A lone phenylalanine, the only one in the target sequence, sits on a helical face of prefoldin subunit alpha 2 from Methanocaldococcus jannaschii, among aliphatic and charged side chains. The binder aimed at that face is a 64-residue helical minibinder.

Target sequence: MVNEVIDINEAVRAYIAQIEGLRAEIGRLDATIATLRQSLATLKSLKTLGEGKTVLVPVGSIAQVEMKVEKMDKVVVSVGQNISAELEYEEALKYIEDEIKKLLTFRLVLEQAIAELYAKIEDLIAEAQQTSEEEKAEEEENEEKAE

Starting binder: SLPTIEDLKERDFTREEFTEFLQSAKDKGEDAFIEAQTEVAKVLLDKGSPELWRIFLEVAMELL

Co-folded model of the target and the binder:
């Protein structure tokens, strides 16, 4: 009984550690998604409001450079593994949108894993409580019979 | 040759085995890639190994 309770607590702690790891990864996914959404918004703003106009481009943290936005027919996009591709503007938006969808899908896989870990914890605790209650009931019955 | 989900149920994958398994699924298409991610996650839930989770997550992110 005591060893079973100790073993159950260690199993629960292991599940909680997995949940914490998955939550940390979801946080990293959310940061990446936010960066991609900001890139998408910036590209749309530069195309719509900045094309043909002068904008201020940050250089490091304390300086800015005026630059004229000529044309945004093409955008160079990092496609992974230190490889970049020159895409038409609309294709670049589509690529970034598709990358966001892939990240959101993977995020859902991780959220489902977390939900299943919580369910496993609940089942383990319920099984331990049921076993403990059955053992107590058997001990009380045996004490009554010894009378 | 290629590791299978049944292999993962019986032993731990190396990083290379995660990569081969997930890349093979990705080559078959996005639906297969999503399904492979889900299959791996379900097996890792039973193993309870934080190190395997970390490796899987790193490989999956690299291949997204």
């Amino acid at each position: 009984m005591v060893n079973e309770v100790i073993d159950i607590n260690e199993a629960v702690r292991a599940y909680i550690a997995q949940i914490e790891g998955l939550r940390a990864e979801i946080g990293r996914l959310d940061a990446t998604i936010a960066t991609l959404r900001q890139s998408l918004a910036t590209l749309k703003s530069l195309k719509t409001l900045g094309e043909g106009k002068t904008v201020l481009v940050p250089v490091g943290s304390i300086a800015q450079v005026e630059m004229k936005v000529e044309k945004m027919d093409k955008v160079v996009v990092s496609v992974g593994q230190n490889i970049s591709a020159e895409l038409e503007y609309e294709e670049a938006l589509k690529y970034i949108e598709d990358e966001i969808k892939k990240l959101l899908t993977f995020r859902l896989v991780l959220e489902q894993a977390i939900a299943e870990l919580y369910a496993k914890i609940e089942d383990l605790i319920a099984e331990a409580q049921q076993t403990s209650e059955e053992e107590k009931a058997e001990e009380e019955e045996n004490e009554e019979k010894a009378e | 040759s290629l590791p299978t989900i049944e292999d993962l149920k019986e032993r731990d994958f190396t990083r290379e085995e995660f990569t081969e398994f997930l890349q093979s699924a990705k080559d078959k298409g996005e639906d297969a890639f999503i399904e492979a991610q889900t299959e791996v996650a379900k097996v890792l839930l039973d193993k309870g190994s934080p190190e395997l989770w970390r490796i899987f997550l790193e490989v999956a992110m690299e291949l997204l």

Every structure and binding outcome here is computed, and nothing has been measured.

At the start, binder residues Q37, F56, L57, A60, M61 and L64 surround that phenylalanine, F106. Further along, binder W53 meets target Q18 and L22, and binder D46 pairs with target K120. Mutations are always in the binder, and each design is built on and compared with the best so far, which I call the reference.

## Design 1: Q37I/L64Y

Q37 in helix 3 and L64 at the C-terminus both lie against target F106. What follows from Q37I/L64Y is a predicted gain in binding, and this becomes the reference. I37 adds target V109, while Y64 adds packing and a backbone hydrogen bond to target K102. More nonpolar surface around F106 plausibly helps, though neither mutation is tested alone.

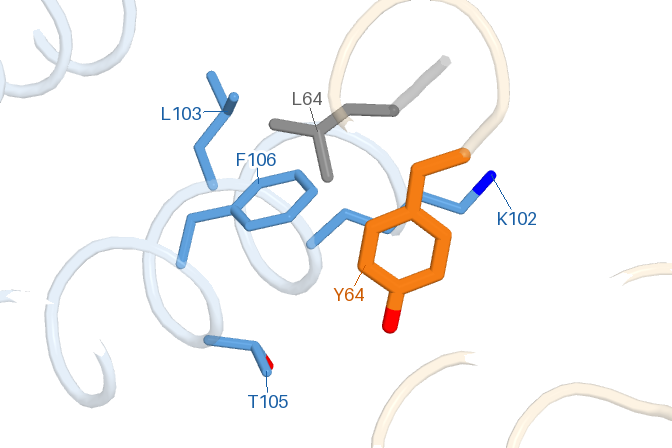
L64Y beside target K102, L103, T105 and F106, with the old side chain gray, the new one orange and target residues blue. Only one of the repeated predictions is pictured each time, with dashes for its possible hydrogen bonds; a bond that most other predictions lack is treated as absent in the text.

## Design 2: M61V/Y64W

M61 in helix 4 touches target L29 and F106, and Y64 touches target K102 and F106. If the binder takes on M61V/Y64W, its engagement is expected to suffer, so the reference stays. The variant has no reliable placement. Valine may lack methionine's reach, or tryptophan may be too bulky.

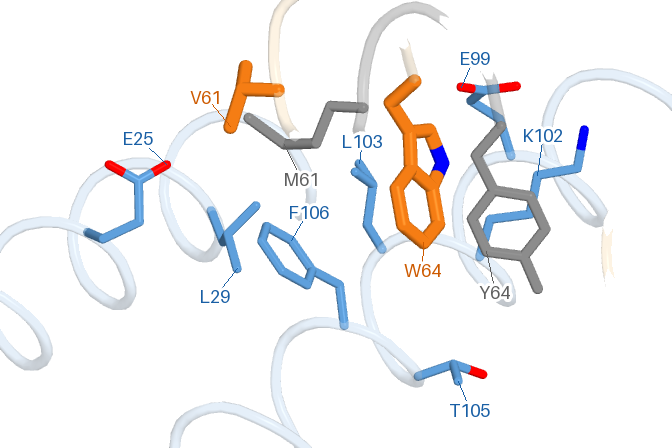
M61V/Y64W with target residues including L29, K102 and F106.

## Design 3: Y64F

Y64F removes just the hydroxyl from the ring resting on target K102 and F106. Next to the reference, this variant is predicted to bind worse, and it is dropped. F64 keeps both packing partners, but the backbone hydrogen bond goes, as does binder A60's contact with F106. The hydroxyl did not make that bond, so its effect may be indirect, through how the terminus sits.

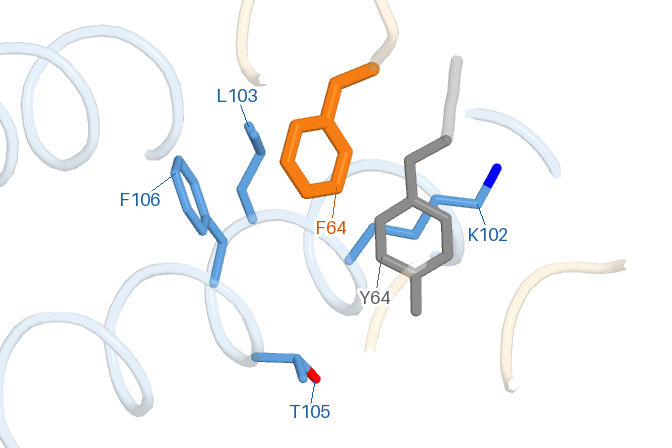
Y64F beside target K102, L103, T105 and F106.

## Design 4: G48S/W53A

Loop residue G48 grazes target Q18, while W53 in helix 4 hydrogen-bonds to Q18 and lies against target L22 and A113. G48S/W53A makes for a far worse predicted binder and is set aside. No dependable pose emerges. Losing the large indole is the likelier cause, but the serine could contribute.

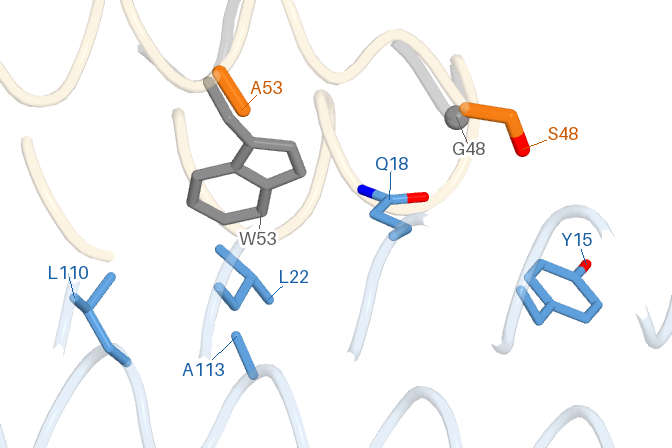
G48S/W53A with target Y15, Q18, L22, L110 and A113.

## Design 5: G48N

This time G48, with its faint contact to target Q18, changes alone. Here G48N raises predicted binding and is carried forward. N48 hydrogen-bonds to Q18 and reaches target A14, suggesting that a short amide can put this edge of the site to use.

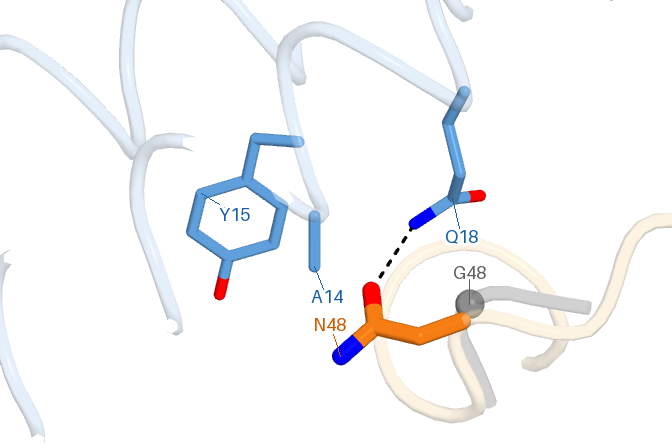
G48N beside target A14, Y15 and Q18.

## Design 6: L44K/L45Y

In helix 3, L44 only brushes target Q18, whereas L45 sits on target A113, E116, L117 and K120 and bonds to Q18 through its backbone. The computed result of L44K/L45Y is a large impairment, so both leucines stay. The binder cannot be placed with confidence. Tyrosine may overfill the patch, or lysine may disturb the binder's own packing.

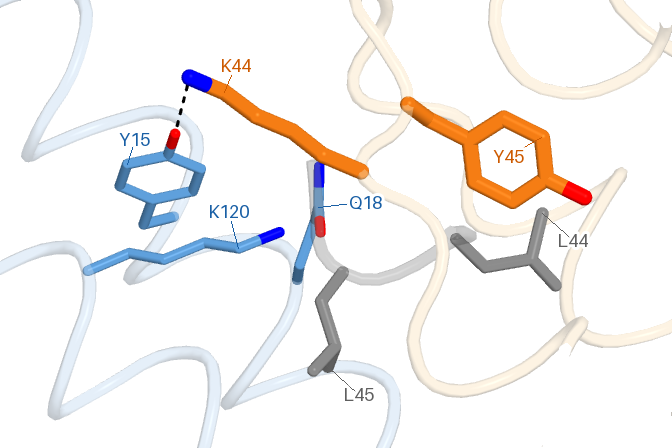
L44K/L45Y near target Y15, Q18 and K120, with the earlier binder overlaid on the variant's pose.

## Design 7: K42H/W53L

K42 in helix 3 hardly meets target E116, while W53 spans target Q18, L22 and A113. With K42H/W53L, engagement is expected to be severely impaired, and the reference holds. There is no trustworthy pose to inspect, but leucine is smaller than tryptophan and has no side-chain donor for Q18, which could explain the loss.

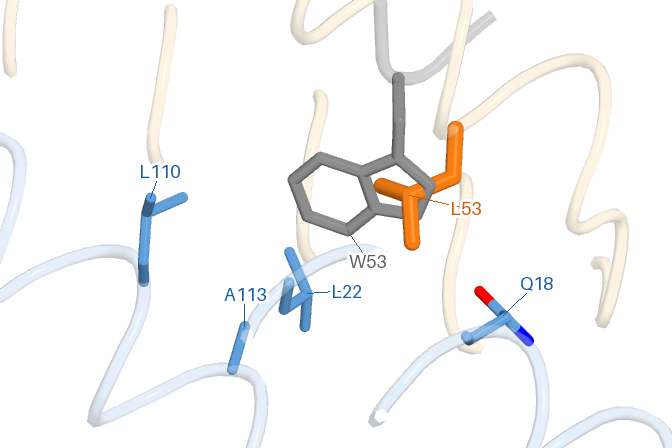
W53L with target Q18, L22, L110 and A113.

## Design 8: W53L/A60F

The same replacement of W53 now comes with a change at A60, a helix 4 contact of target F106. Compared with the reference, W53L/A60F is modelled to bind far worse and is discarded. Again the pose is uncertain. Suspicion falls on the shared W53L, although a ring at 60 might also crowd F106.

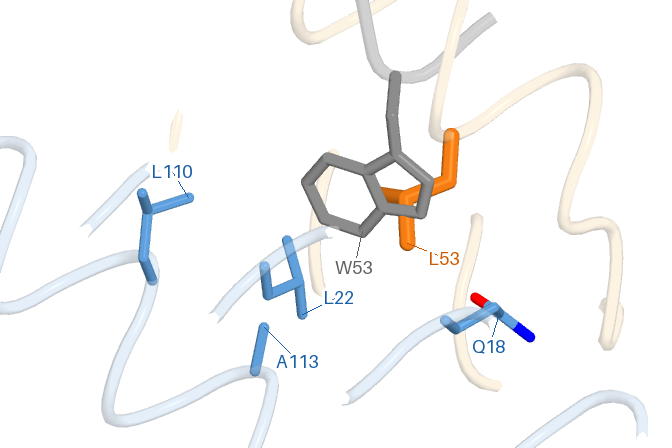
The W53L site amid target Q18, L22, L110 and A113.

## Design 9: W53Y/A60L/M61L

This design offers target Q18 and L22 a different aromatic in place of W53, and also alters A60 and M61, both on target F106. W53Y/A60L/M61L gives a much poorer predicted binder and is not kept. It has no convincing placement. Tyrosine may not reproduce the indole's shape and donor geometry, but the two leucines confound that reading.

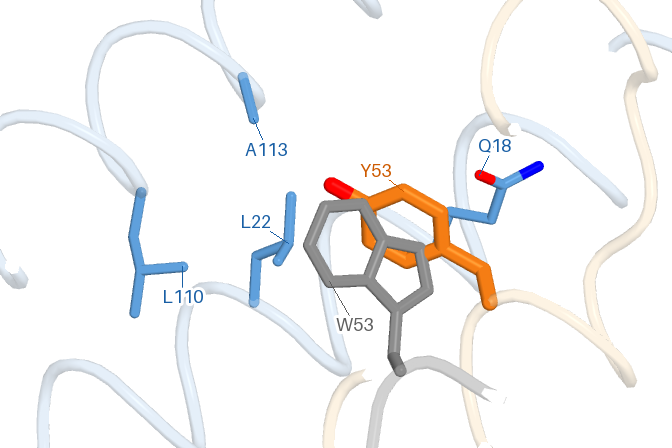
W53Y with target Q18, L22, L110 and A113.

## Design 10: L45V/N48G

L45 covers target A113, E116, L117 and K120, and N48 engages target A14 and Q18. Here L45V/N48G raises computed binding and becomes the reference. V45 keeps all four packing partners but loses the backbone bond to Q18, and G48 gives up asparagine's contacts. The contacts don't explain the gain. Since asparagine helped alongside L45, either valine outweighs its loss or the two positions are coupled.

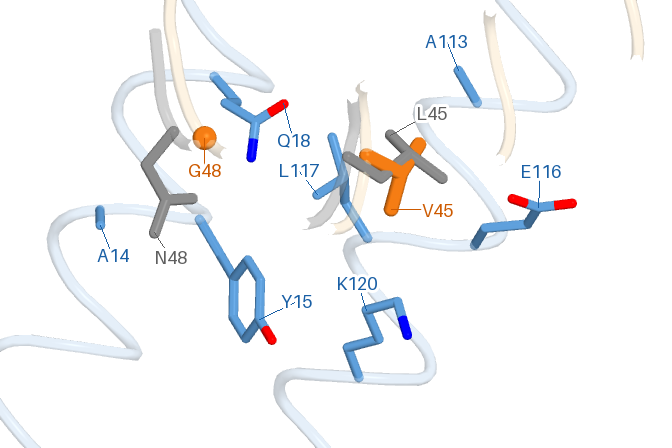
L45V/N48G with target residues including A14, Q18, A113, L117 and K120.

## Design 11: L57I/A60M

L57 in helix 4 rests on target E25 and L110, and A60 on target F106. The binder is changed by L57I/A60M, with about no net effect on predicted binding, so the reference stays. Both positions keep their partners, and binder F33, P50 and M61 pick up target F106, Q18 and L103, respectively. These nonpolar swaps seem tolerated, but extra contacts need not mean a better design.

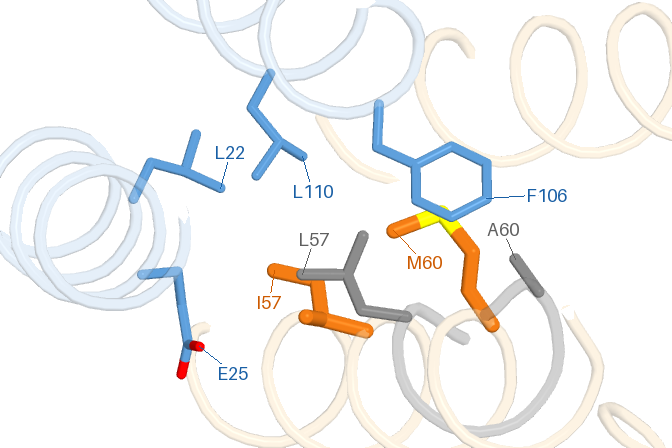
L57I/A60M beside target L22, E25, F106 and L110.

## Design 12: V45H/Y64G

V45 occupies the patch around target A113 and L117, while Y64 covers target K102 and F106 at the opposite end. If the binder takes on V45H/Y64G, engagement is predicted to fall sharply, and neither mutation is kept.

The pose shifts. H45 hydrogen-bonds to target E116 and D123, and G64 scarcely reaches F106. Despite some new packing by helix 3, the binder loses I37's contact with F106, D46's salt bridge to K120 and W53's bond to Q18. The new polar bonds apparently cannot repay those losses.

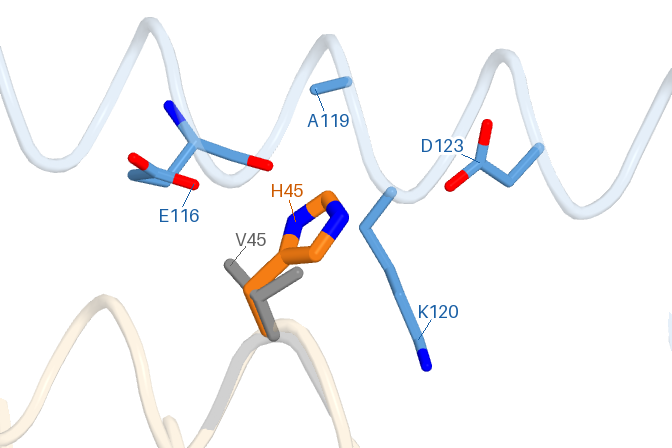
V45H near target E116, A119, K120 and D123, with the earlier binder overlaid on the variant's pose.

## Design 13: A60N/M61L

A60 and M61 both touch target F106, and M61 also reaches target L29. Next to the reference, A60N/M61L is predicted to bind worse and is left behind. N60 still meets F106, but L61 makes only glancing contacts. Leucine may fall short where methionine reaches, and a polar amide may be poorly suited to the ring.

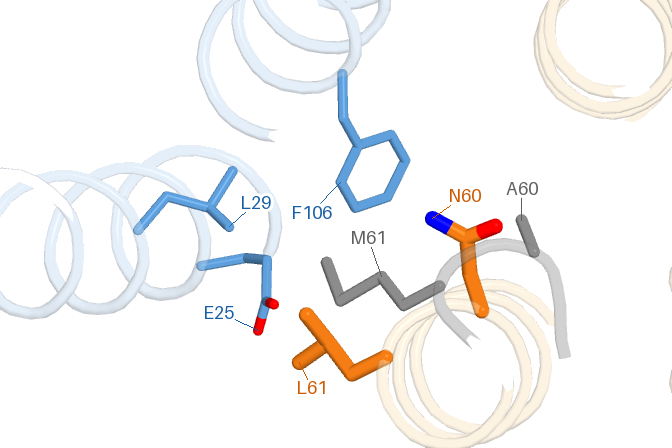
A60N/M61L beside target E25, L29 and F106.

## Design 14: T38L/D46W/W53L

In helix 3, T38 skims target V109 and D46 forms the salt bridge to target K120, while W53 holds its place on target Q18, L22 and A113. T38L/D46W/W53L makes for a far worse binder in the prediction and is rejected. No reliable pose is found. That matches every other design lacking W53, though removing the charge pair may add to the damage.

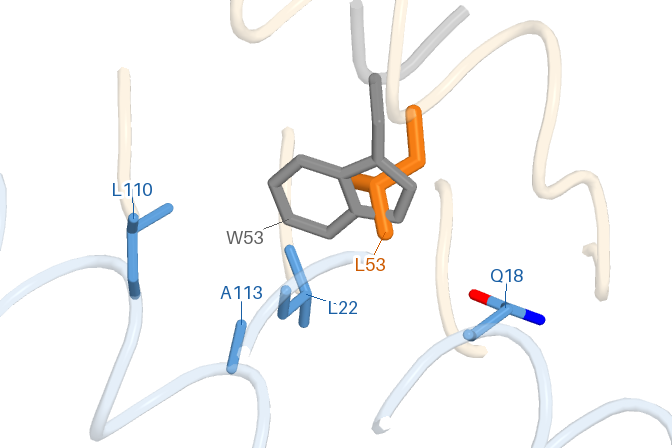
W53L shown against target Q18, L22, L110 and A113.

## Design 15: L57R

L57 lies between target E25 and L110, where charged and nonpolar surfaces meet. Here L57R raises predicted binding and joins the reference. R57 forms a salt bridge with E25 and runs along target R28, L29 and F106, while binder W53, R54 and F56 gain contacts. The charge pair and long aliphatic stem probably outweigh the nearby positive charge of R28.

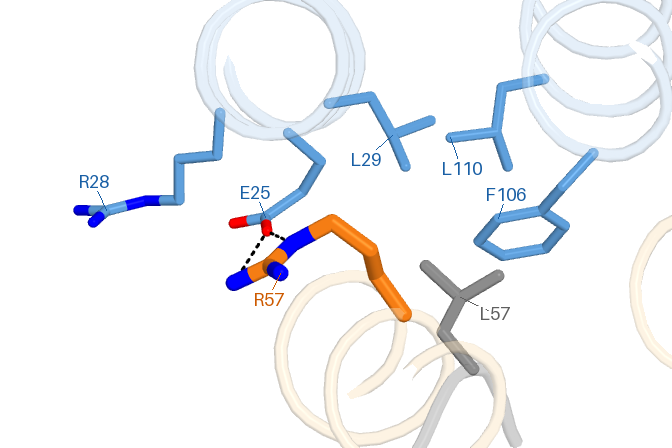
L57R with target E25, R28, L29, F106 and L110.

## Design 16: I34T/Y64F

I34 in helix 3 leans on target T105, and Y64 now makes two hydrogen bonds with target K102 while covering F106. What follows from I34T/Y64F is a large predicted impairment, so the reference is unchanged. T34 has no lasting contact. F64 keeps one bond to K102 but trades F106 for T105, and binder I37 also leaves F106. Thinner packing around that ring is a plausible cause, with the blame undivided.

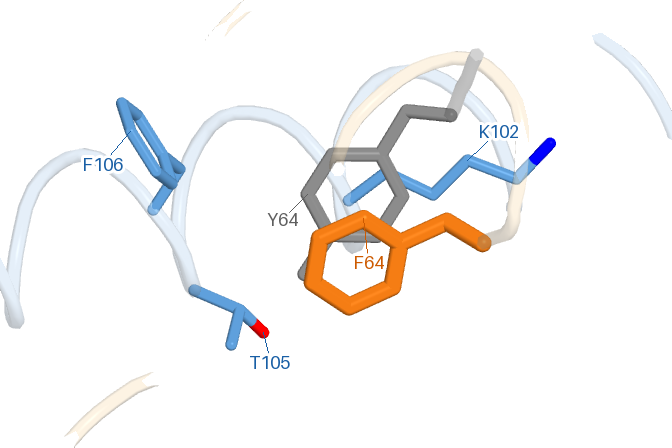
Y64F beside target K102, T105 and F106.

## Design 17: V45F/D46I/R57Q

V45 fills the patch by target L117, and D46 and R57 form salt bridges to target K120 and E25. With V45F/D46I/R57Q, engagement is expected to be much weaker, and the design is dropped. Its placement is unresolved. Both charge pairs are removed, and a ring at 45 again accompanies a large loss, so several causes are possible.

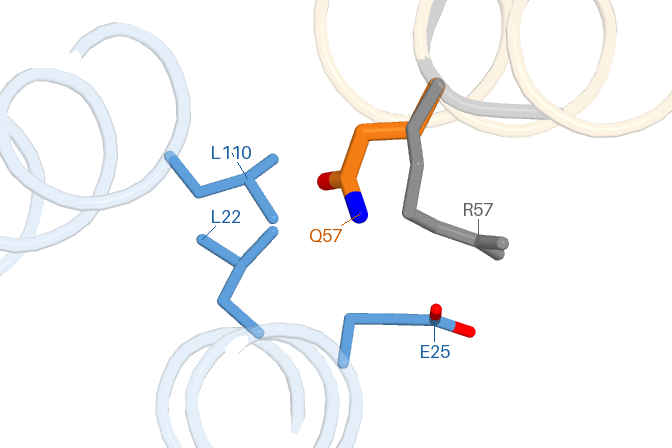
R57Q near target L22, E25 and L110, with the earlier binder overlaid on the variant's pose.

## Design 18: R57I/A60V/Y64F

R57, A60 and Y64 all touch target F106, with R57 also paired to target E25 and Y64 bonded to target K102. Against the reference, R57I/A60V/Y64F is modelled to bind better, and all three are carried forward.

I57 contacts target E25, F106 and L110, V60 stays on F106, and F64 lies against K102, L103 and F106. A snugger nonpolar cluster may compensate for the lost polar bonds. Y64F alone was unfavorable in design 3, so either its neighbors change its fit or they outweigh its cost.

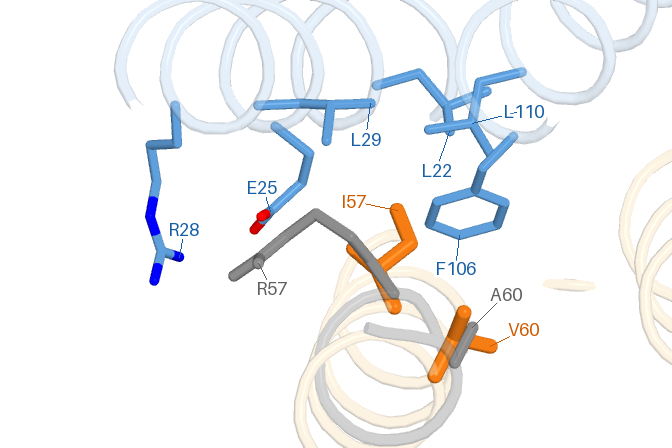
R57I/A60V with target residues including E25, R28, F106 and L110.

## Design 19: E30N/T38W

E30 and T38, both in helix 3, make only marginal contact with target K102 and V109, respectively. Here E30N/T38W lowers predicted binding, and the reference stands. N30 has no stable partner, while W38 spreads over target L108, V109 and Q112, and binder R54 pairs with target E25 but approaches R28. The contacts leave the loss largely unexplained, though removing a negative charge near K102 might matter.

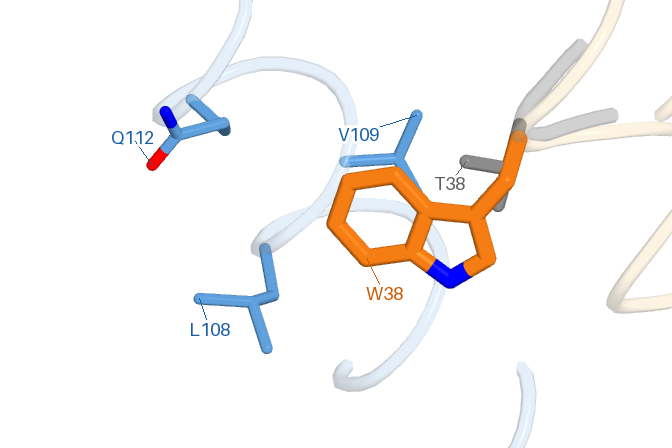
T38W beside target L108, V109 and Q112.

## What the target wants

The best overall is design 18, predicted to bind far better than the start and modelled with a confident interface. Its net mutations are Q37I/L45V/L57I/A60V/L64F.

Final binder: SLPTIEDLKERDFTREEFTEFLQSAKDKGEDAFIEAITEVAKVLVDKGSPELWRIFIEVVMELF

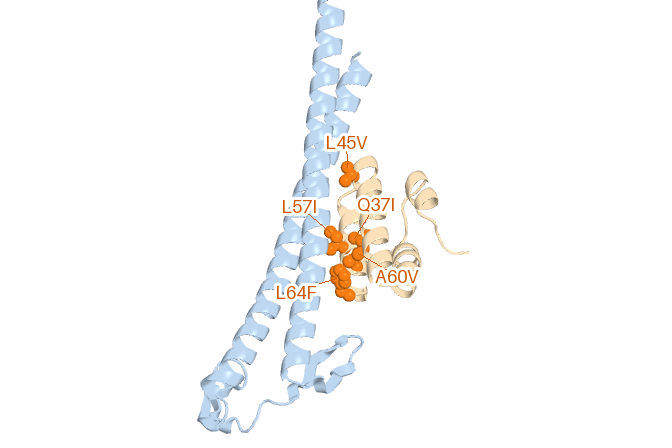
The final complex, with the target pale blue, the binder pale orange and side chains that differ from the start as orange spheres.

The predictions favor a nonpolar collar around target F106, supplied by binder I37, F56, I57, V60, M61 and F64, with I34 alongside on target T105. Position 57 accepts an aliphatic residue or an arginine that reaches target E25. Position 60 tolerates alanine, valine or methionine, and 64 suits tyrosine or phenylalanine, apparently depending on its neighbors.

At the other end, they favor binder W53 against target Q18 and L22, a compact aliphatic residue at 45 by target A113 and L117, and D46 opposite target K120. Loop position 48 can be glycine or asparagine.

They argue against replacing W53 or M61, putting a ring at 45, giving up the acid at 46, or making 34 or 60 polar. Each of those changes appears only alongside other mutations, so the firmest warnings are the most repeated ones: keep the tryptophan at 53 and keep rings out of 45.